Designing a nanobody against an anti-sigma factor antagonist

The target is an anti-sigma factor antagonist from Planctomycetota, or possibly one domain of it: MKIETQQVGTVEVFKPIGTLVEDDATTFAQKLKRRLSSSSARVVLDLHEVPYVDSTAIEALLDAAEQMEQRTSRLRLVSVAPTVREVLELTGLSKRMQFFEQVQDAVRSFL

The starting nanobody, numbered sequentially rather than by an antibody scheme: QVQLQESGGGLVQPGGSLRLSCAASGTGSRSIFLGWYRQAPGKERELVASILGNRLTNYAESVEGRFTISRDNVKNTLYLQMNSLKPEDTAMYYCRDILGGSWGQGTQVTVSS

In silico complex, binder last:
Amino acid sequence: MKIETQQVGTVEVFKPIGTLVEDDATTFAQKLKRRLSSSSARVVLDLHEVPYVDSTAIEALLDAAEQMEQRTSRLRLVSVAPTVREVLELTGLSKRMQFFEQVQDAVRSFL
Amino acid sequence: QVQLQESGGGLVQPGGSLRLSCAASGTGSRSIFLGWYRQAPGKERELVASILGNRLTNYAESVEGRFTISRDNVKNTLYLQMNSLKPEDTAMYYCRDILGGSWGQGTQVTVSS
């Protein structure tokens, strides 16, 4: 599984590539947790190239959302495909996240 | 493929309570993002409540505070506790494996004086 990372100022843009199912979802979960391990981490999750997620990936997003809420913050998601967005809405996760169309907007949200 | 069987519907007075059950059987029913939907006459099916594992629940605004979704992993059964029922809750209620796409056959709930 490919995961691209990019630093934009103090913000790390975390970009998984491909379907987040089975082993790839597990790898995604582990790496996302690692990126969020610092209480001062500023992470933007770019899902532009993620067409589908399974329940493991959704649980990873829930873990991330809960961790950000403990810091009085919310996880920033960019370019979420309609199919993935629908699943996030059906779970109720969408209420606990911030959605952006562009990386630049998500990065600016930390200012 | 998961097979789903609902039960527990019936006729109840406004303000009353019912508990719906959904027995799940079949192969591959690990995971799970399950939900209750309902369909009133002349309307489309709508999500009432969903549960992801035993961790995250979600409710339609119209039922929040009155309905509670839960699951029993030993019995492989999904529940919907419906309290303070209103006439507008009258509908056919369906259980769904949301990611797998499977539906149950439905159980009728009628709230009428």
């Amino acid at each position: 599984m490919k995961i691209e990372t990019q630093q934009v100022g103090t913000v790390e843009v975390f970009k998984p590539i491909g379907t987040l199912v089975e082993d790839d979802a597990t790898t995604f979960a582990q790496k996302l947790k690692r990126r969020l391990s610092s209480s001062s981490a500023r992470v933007v999750l770019d899902l532009h190239e993620v067409p589908y997620v399974d329940s493991t990936a959704i649980e990873a997003l829930l873990d991330a959302a809960e961790q950000m809420e403990q810091r009085t913050s919310r996880l920033r998601l960019v370019s979420v495909a309609p199919t993935v967005r629908e699943v996030l809405e059906l779970t109720g996760l969408s209420k606990r996240m911030q959605f952006f169309e562009q990386v630049q907007d998500a990065v600016r949200s930390f200012l | 493929q998961v097979q789903l069987q609902e039960s527990g519907g019936g006729l109840v007075q406004p303000g009353g309570s019912l508990r719906l059950s959904c027995a799940a059987s079949g192969t591959g029913s690990r995971s799970i993002f399950l939900g209750w939907y309902r369909q009133a006459p002349g309307k489309e099916r709508e999500l009432v409540a969903s549960i992801l594992g035993n961790r995250l629940t979600n409710y339609a605004e119209s039922v929040e505070g009155r309905f509670t979704i839960s699951r029993d992993n030993v019995k492989n059964t999904l529940y919907l506790q419906m309290n303070s029922l209103k006439p507008e809750d009258t509908a056919m209620y369906y259980c769904r494996d949301i990611l797998g796409g499977s539906w149950g056959q439905g159980t009728q709930v009628t709230v009428s004086s």

All structures and binding effects here come from computation, not from experiment.

1. The first variant combines L56M and T57N in CDR2 with L99Y in CDR3. Originally, L56 packs against target L62, T91 and L93, T57 grazes target T91, and L99 rests on target S55 and V87. The combination is predicted to be harmful, so the starting design remains the parent. M56 keeps leucine's partners, N57 makes no lasting contact, and Y99 only skims the target. Looser packing at 99 may contribute, but the mutations are not separated.

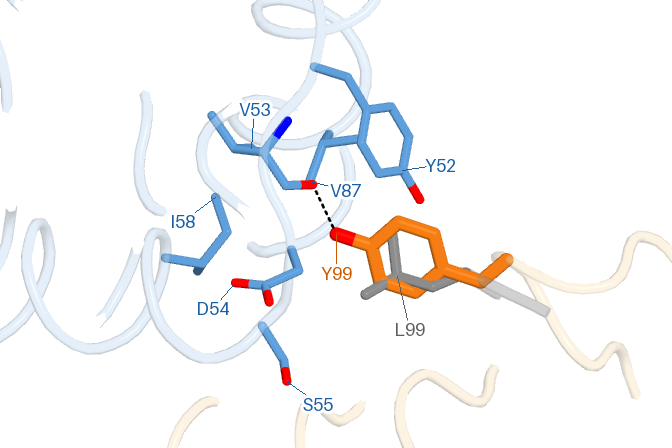
L99Y near target Y52, V53, D54, S55, I58 and V87, with the old side chain gray, the new one orange and target residues blue. Here and below, any dashes link polar atoms that lie close in one sampled model; the description keeps to bonds found in a majority of the models.

2. L56Y alone replaces the leucine lying against target L62, T91 and L93. Predicted binding is greatly reduced, and no reliable bound arrangement emerges. This largely nonpolar patch probably suits a compact aliphatic side chain better than a long, rigid ring ending in a hydroxyl.

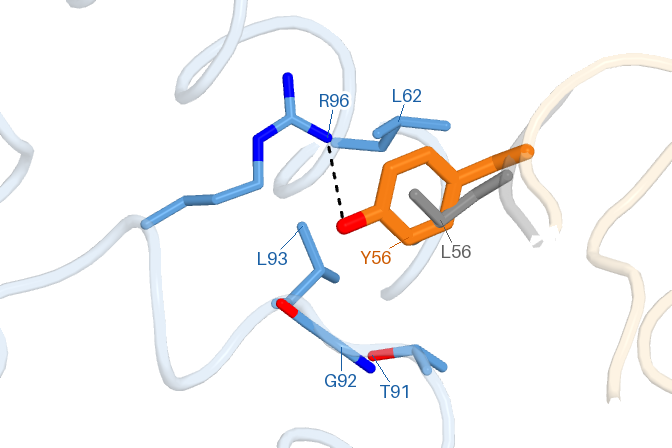
L56Y with target L62, T91, G92, L93 and R96.

3. L99I swaps the leucine on target S55 and V87 for its isomer. The variant comes out behind in the prediction. I99 only brushes target Y52 and V87. Isoleucine is similarly hydrophobic but branches closer to the backbone, so shape seems to matter here.

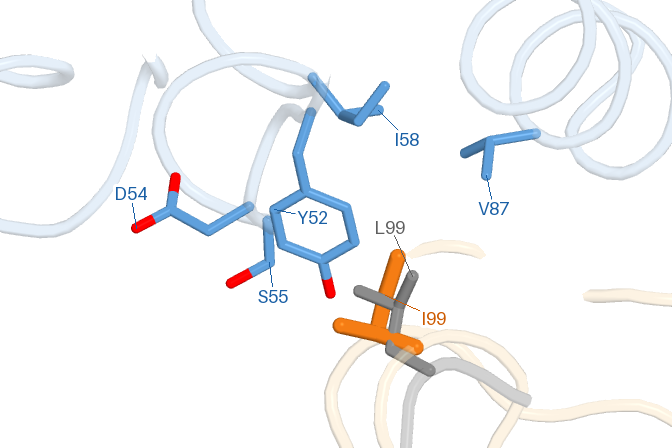
L99I with target Y52, D54, S55, I58 and V87.

4. L52F enlarges a CDR2 residue that packs against target I58. The mutation is expected to enhance affinity, and this variant becomes the parent. F52 keeps that contact and adds target S55 and E59. Its broad ring likely covers more of this helix face than leucine can.

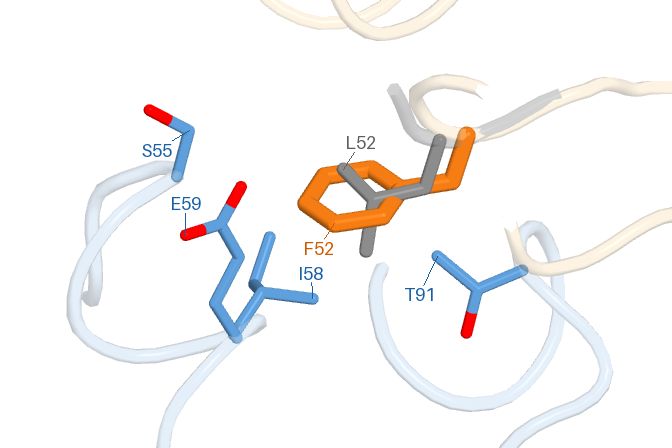
L52F with target S55, I58, E59 and T91.

5. I32S puts a small polar residue in CDR1, where isoleucine leans on target S55. It is predicted to be harmless but brings no clear gain, so the parent keeps I32. S32 hardly reaches the target, while binder F33 picks up target V87 and binder R55 forms a salt bridge with target E59. These gains may offset the loss, or the original contact may matter little.

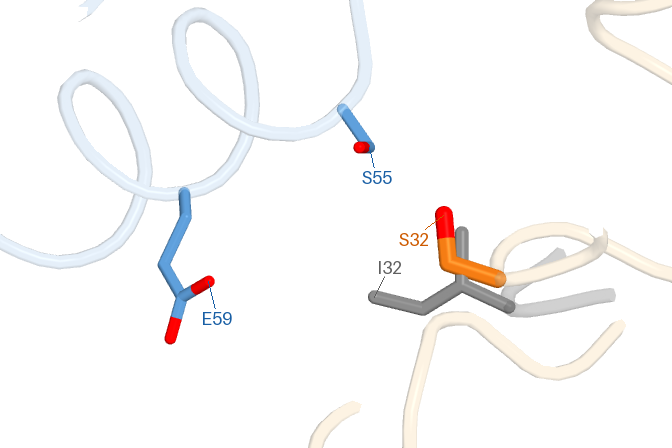
I32S with target S55 and E59.

6. F52N, L56I and N58L arrive together in CDR2. In the parent, F52 covers target S55, I58 and E59, and L56 meets target L62, T91 and L93. N58 hydrogen-bonds to target K95 and the backbone of E89 and L90, and packs against target T91 and G92. The set is computed to be strongly unfavorable, with no dependable model of the complex. It removes a ring, reshapes an aliphatic contact and discards a hydrogen-bonding amide, any of which could be responsible.

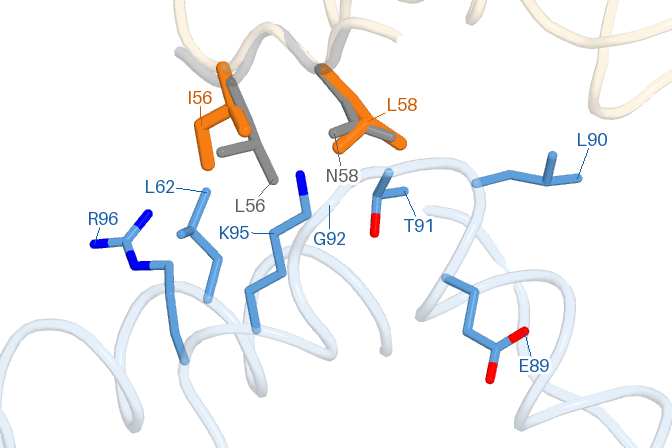
N58L and L56I, laid onto the parent's pose, with target L62, E89, L90, T91, G92, K95 and R96.

7. F52Y adds a hydroxyl to the ring on target S55, I58 and E59, while L99V shortens the leucine now touching target S55, I58 and V87. This pair comes out far behind in the prediction. Y52 trades target E59 for T91, and V99 has no stable contact. Binder I32 loses target S55, although the backbone of binder Y59 gains a hydrogen bond to target K95. Valine may be too short, and tyrosine may shift how the nanobody sits.

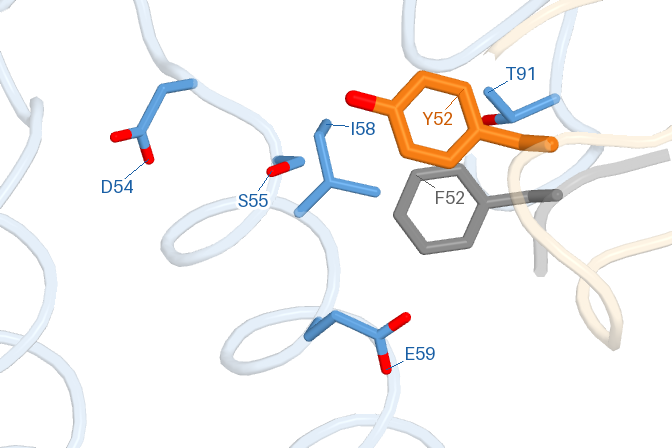
F52Y with target D54, S55, I58, E59 and T91.

8. F52Y returns, paired with I98L in CDR3. The parent's F52 lies on target S55, I58 and E59, and its I98 just grazes target L90. Predicted binding is sharply reduced. L98 does pack against target L90, but Y52 makes the same trade as before and binder Y59 again bonds to target K95. Binder I32 and L99 both lose target S55, and L99 also loses target I58. The recurring pattern casts suspicion on tyrosine, though it is never tested alone.

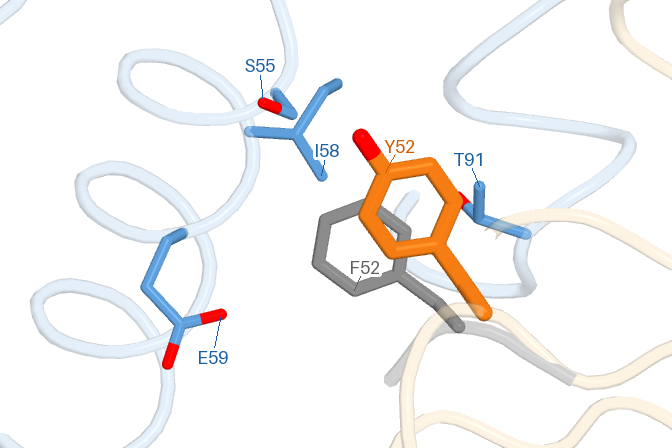
F52Y with target S55, I58, E59 and T91.

9. The next variant carries N58D, Y59S and L99Y. N58 bonds to target K95 and the E89 and L90 backbone, Y59 lightly touches target K95, and L99 packs against target S55, I58 and V87. The mutations are expected to reduce affinity severely, and the nanobody finds no convincing placement. Aspartate cannot donate hydrogen bonds to backbone carbonyls as asparagine can, a plausible cost, but the other two mutations may share the blame.

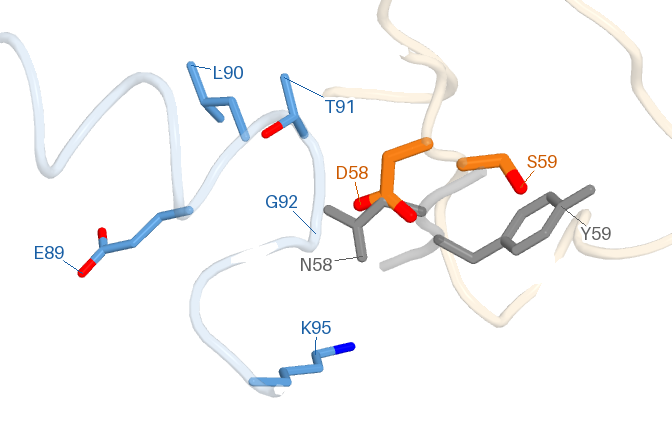
N58D and Y59S with target E89, L90, T91, G92 and K95.

10. R30H, I32P and F33L remodel CDR1. R30 has no lasting target contact, I32 touches target S55, and F33 packs against target L90 and T91. Together they are predicted to be helpful, and all three enter the parent. H30 remains unengaged, P32 keeps target S55, L33 keeps only target T91, and binder L99 loses target S55. The contacts do not explain the gain. Proline may steady the loop, but no single mutation can be credited.

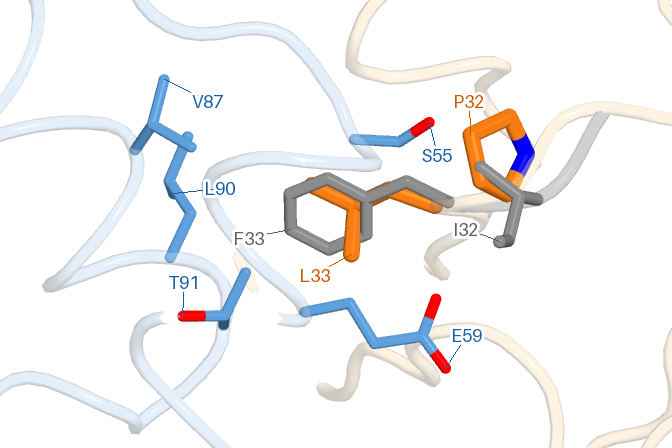
F33L and I32P with target S55, E59, V87, L90 and T91.

11. R55K exchanges one positive residue for another in CDR2. The arginine forms salt bridges with target E59, D63 and E66 and packs against target L62. The exchange is computed to be unfavorable. K55 holds none of these contacts steadily. Charge alone seems insufficient: arginine's wide guanidinium group can engage several carboxylates more readily than lysine's single amine.

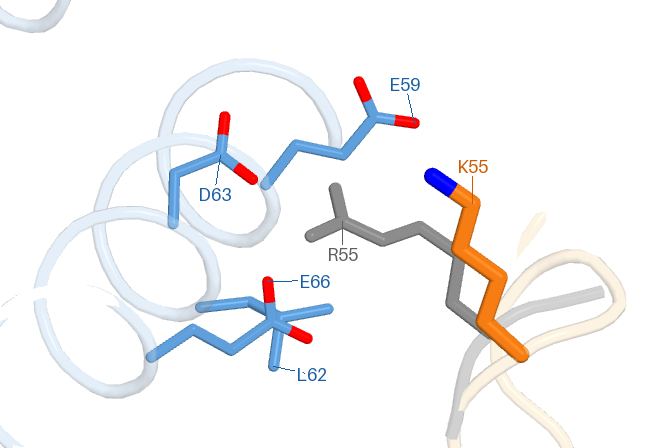
R55K with target E59, L62, D63 and E66.

12. S50R and N58Y enlarge two polar CDR2 residues. S50 hydrogen-bonds to the backbone of target L90, while N58 bonds to target E89, L90 and K95 and lies against target T91 and G92. The pair is predicted to be very harmful, leaving no trustworthy bound structure. Small residues can approach the target backbone closely, whereas either bulky replacement may crowd it.

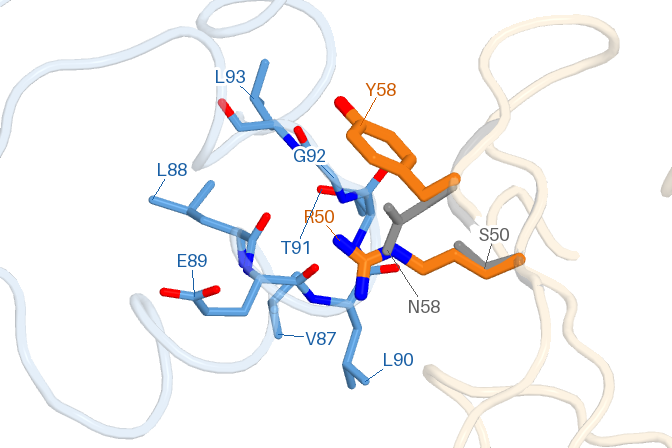
N58Y and S50R, laid onto the parent's pose, with target V87, L88, E89, L90, T91, G92 and L93.

13. L99N makes position 99 polar, where this parent's leucine packs against target V87. The variant falls far behind in the prediction. N99 makes no persistent contact, although binder F52 gains target T91. An amide is a poor partner for valine, and with the earlier replacements this suggests that both leucine's shape and its hydrophobicity count.

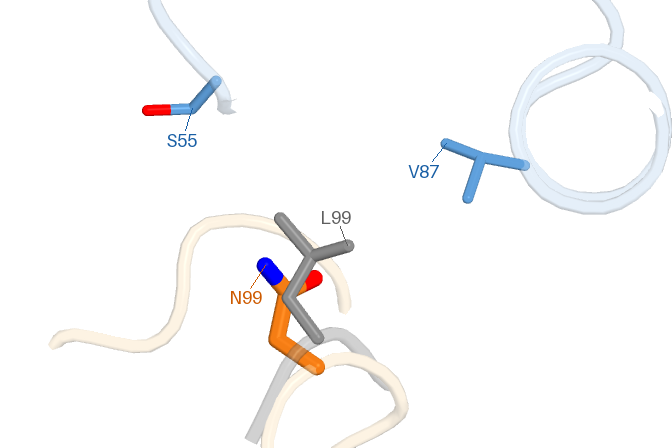
L99N with target S55 and V87.

14. R55T and L56F alter neighbors that both touch target L62. R55 also pairs with target E59, D63 and E66, and L56 meets target T91 and L93. Predicted binding is heavily reduced, and the complex cannot be modelled with confidence. Both mutations are suspect: threonine cannot form salt bridges, and phenylalanine puts a ring where tyrosine already fared poorly.

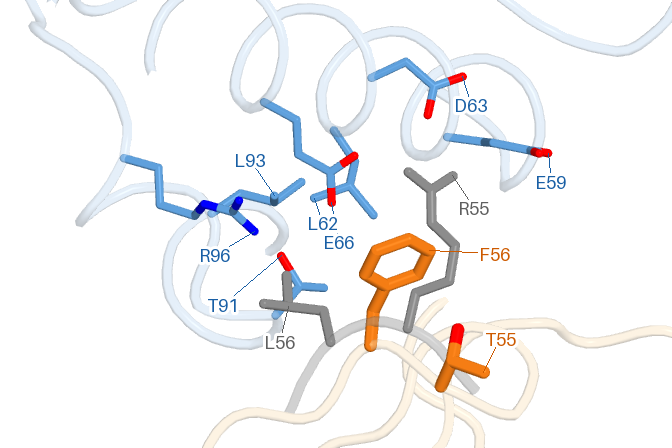
L56F and R55T with target E59, L62, D63, E66, T91, L93 and R96.

15. R55P alone replaces the arginine spanning target E59, L62, D63 and E66. It is expected to reduce affinity substantially. P55 has no sustained target contact, and binder N58 loses its hydrogen bond to the backbone of target E89. Besides removing the charge, proline may distort CDR2, which could explain the effect three residues away.

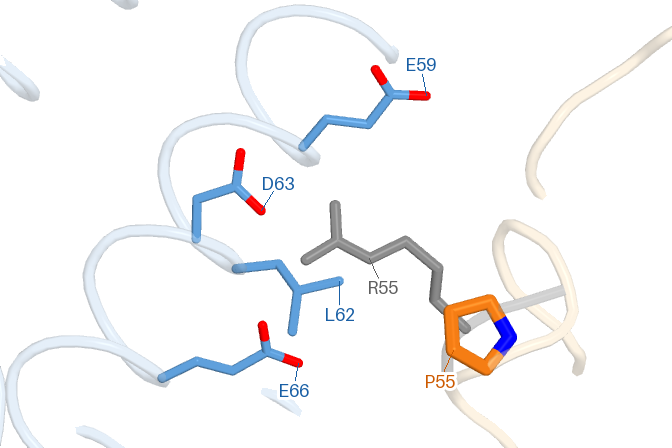
R55P with target E59, L62, D63 and E66.

16. S31P in CDR1 and G53R in CDR2 change two residues with no regular target contact. Predicted binding is improved, and both are kept. P31 still stays clear of the target, while R53 hydrogen-bonds to target S55 and forms a salt bridge with target E59. Another positive charge beside the acidic helix is a plausible reason, though a contribution from proline cannot be excluded.

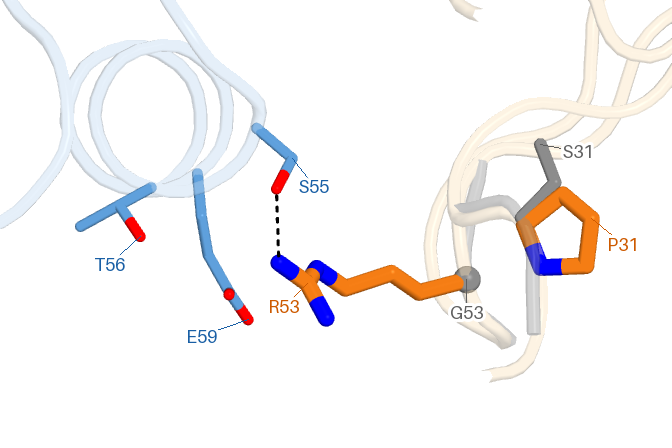
G53R and S31P with target S55, T56 and E59.

Variant 16 is the best design overall, carrying R30H, S31P, I32P, F33L, L52F and G53R. It comes out far ahead of the start in the prediction, and its interface is modelled with confidence.

The final sequence: QVQLQESGGGLVQPGGSLRLSCAASGTGSHPPLLGWYRQAPGKERELVASIFRNRLTNYAESVEGRFTISRDNVKNTLYLQMNSLKPEDTAMYYCRDILGGSWGQGTQVTVSS

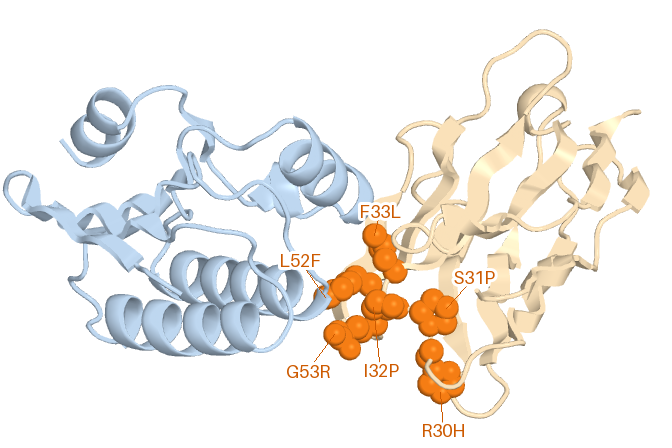
The final complex, with the target pale blue, the binder pale orange and side chains that differ from the start as orange spheres.

The predictions favor a binder that grips two parts of this target, mainly through CDR2. Along the helix from target S55 to E66, they favor phenylalanine at binder position 52 and arginine at 55, where it spans the target's acidic E59, D63 and E66. Arginine at binder 53 adds polar contacts, although it is tested only alongside S31P.

Around target V87 to K95, the favored design keeps small hydrogen-bonding residues, binder S50 and N58, against the backbone, with binder L33 on target T91 and framework L47 on target L90. Leucines at binder 56 and 99 span both regions, the first touching target L62, T91 and L93, the second target S55, I58 and V87. CDR1 appears more tolerant, accepting serine or proline at 32.

The predictions argue against lysine or proline at binder 55, tyrosine at 56, and isoleucine or asparagine at 99. On evidence from combined mutations only, they also discourage tyrosine at 52 and replacing S50 or N58. At this interface, even a chemically similar side chain is often computed to be a poorer fit.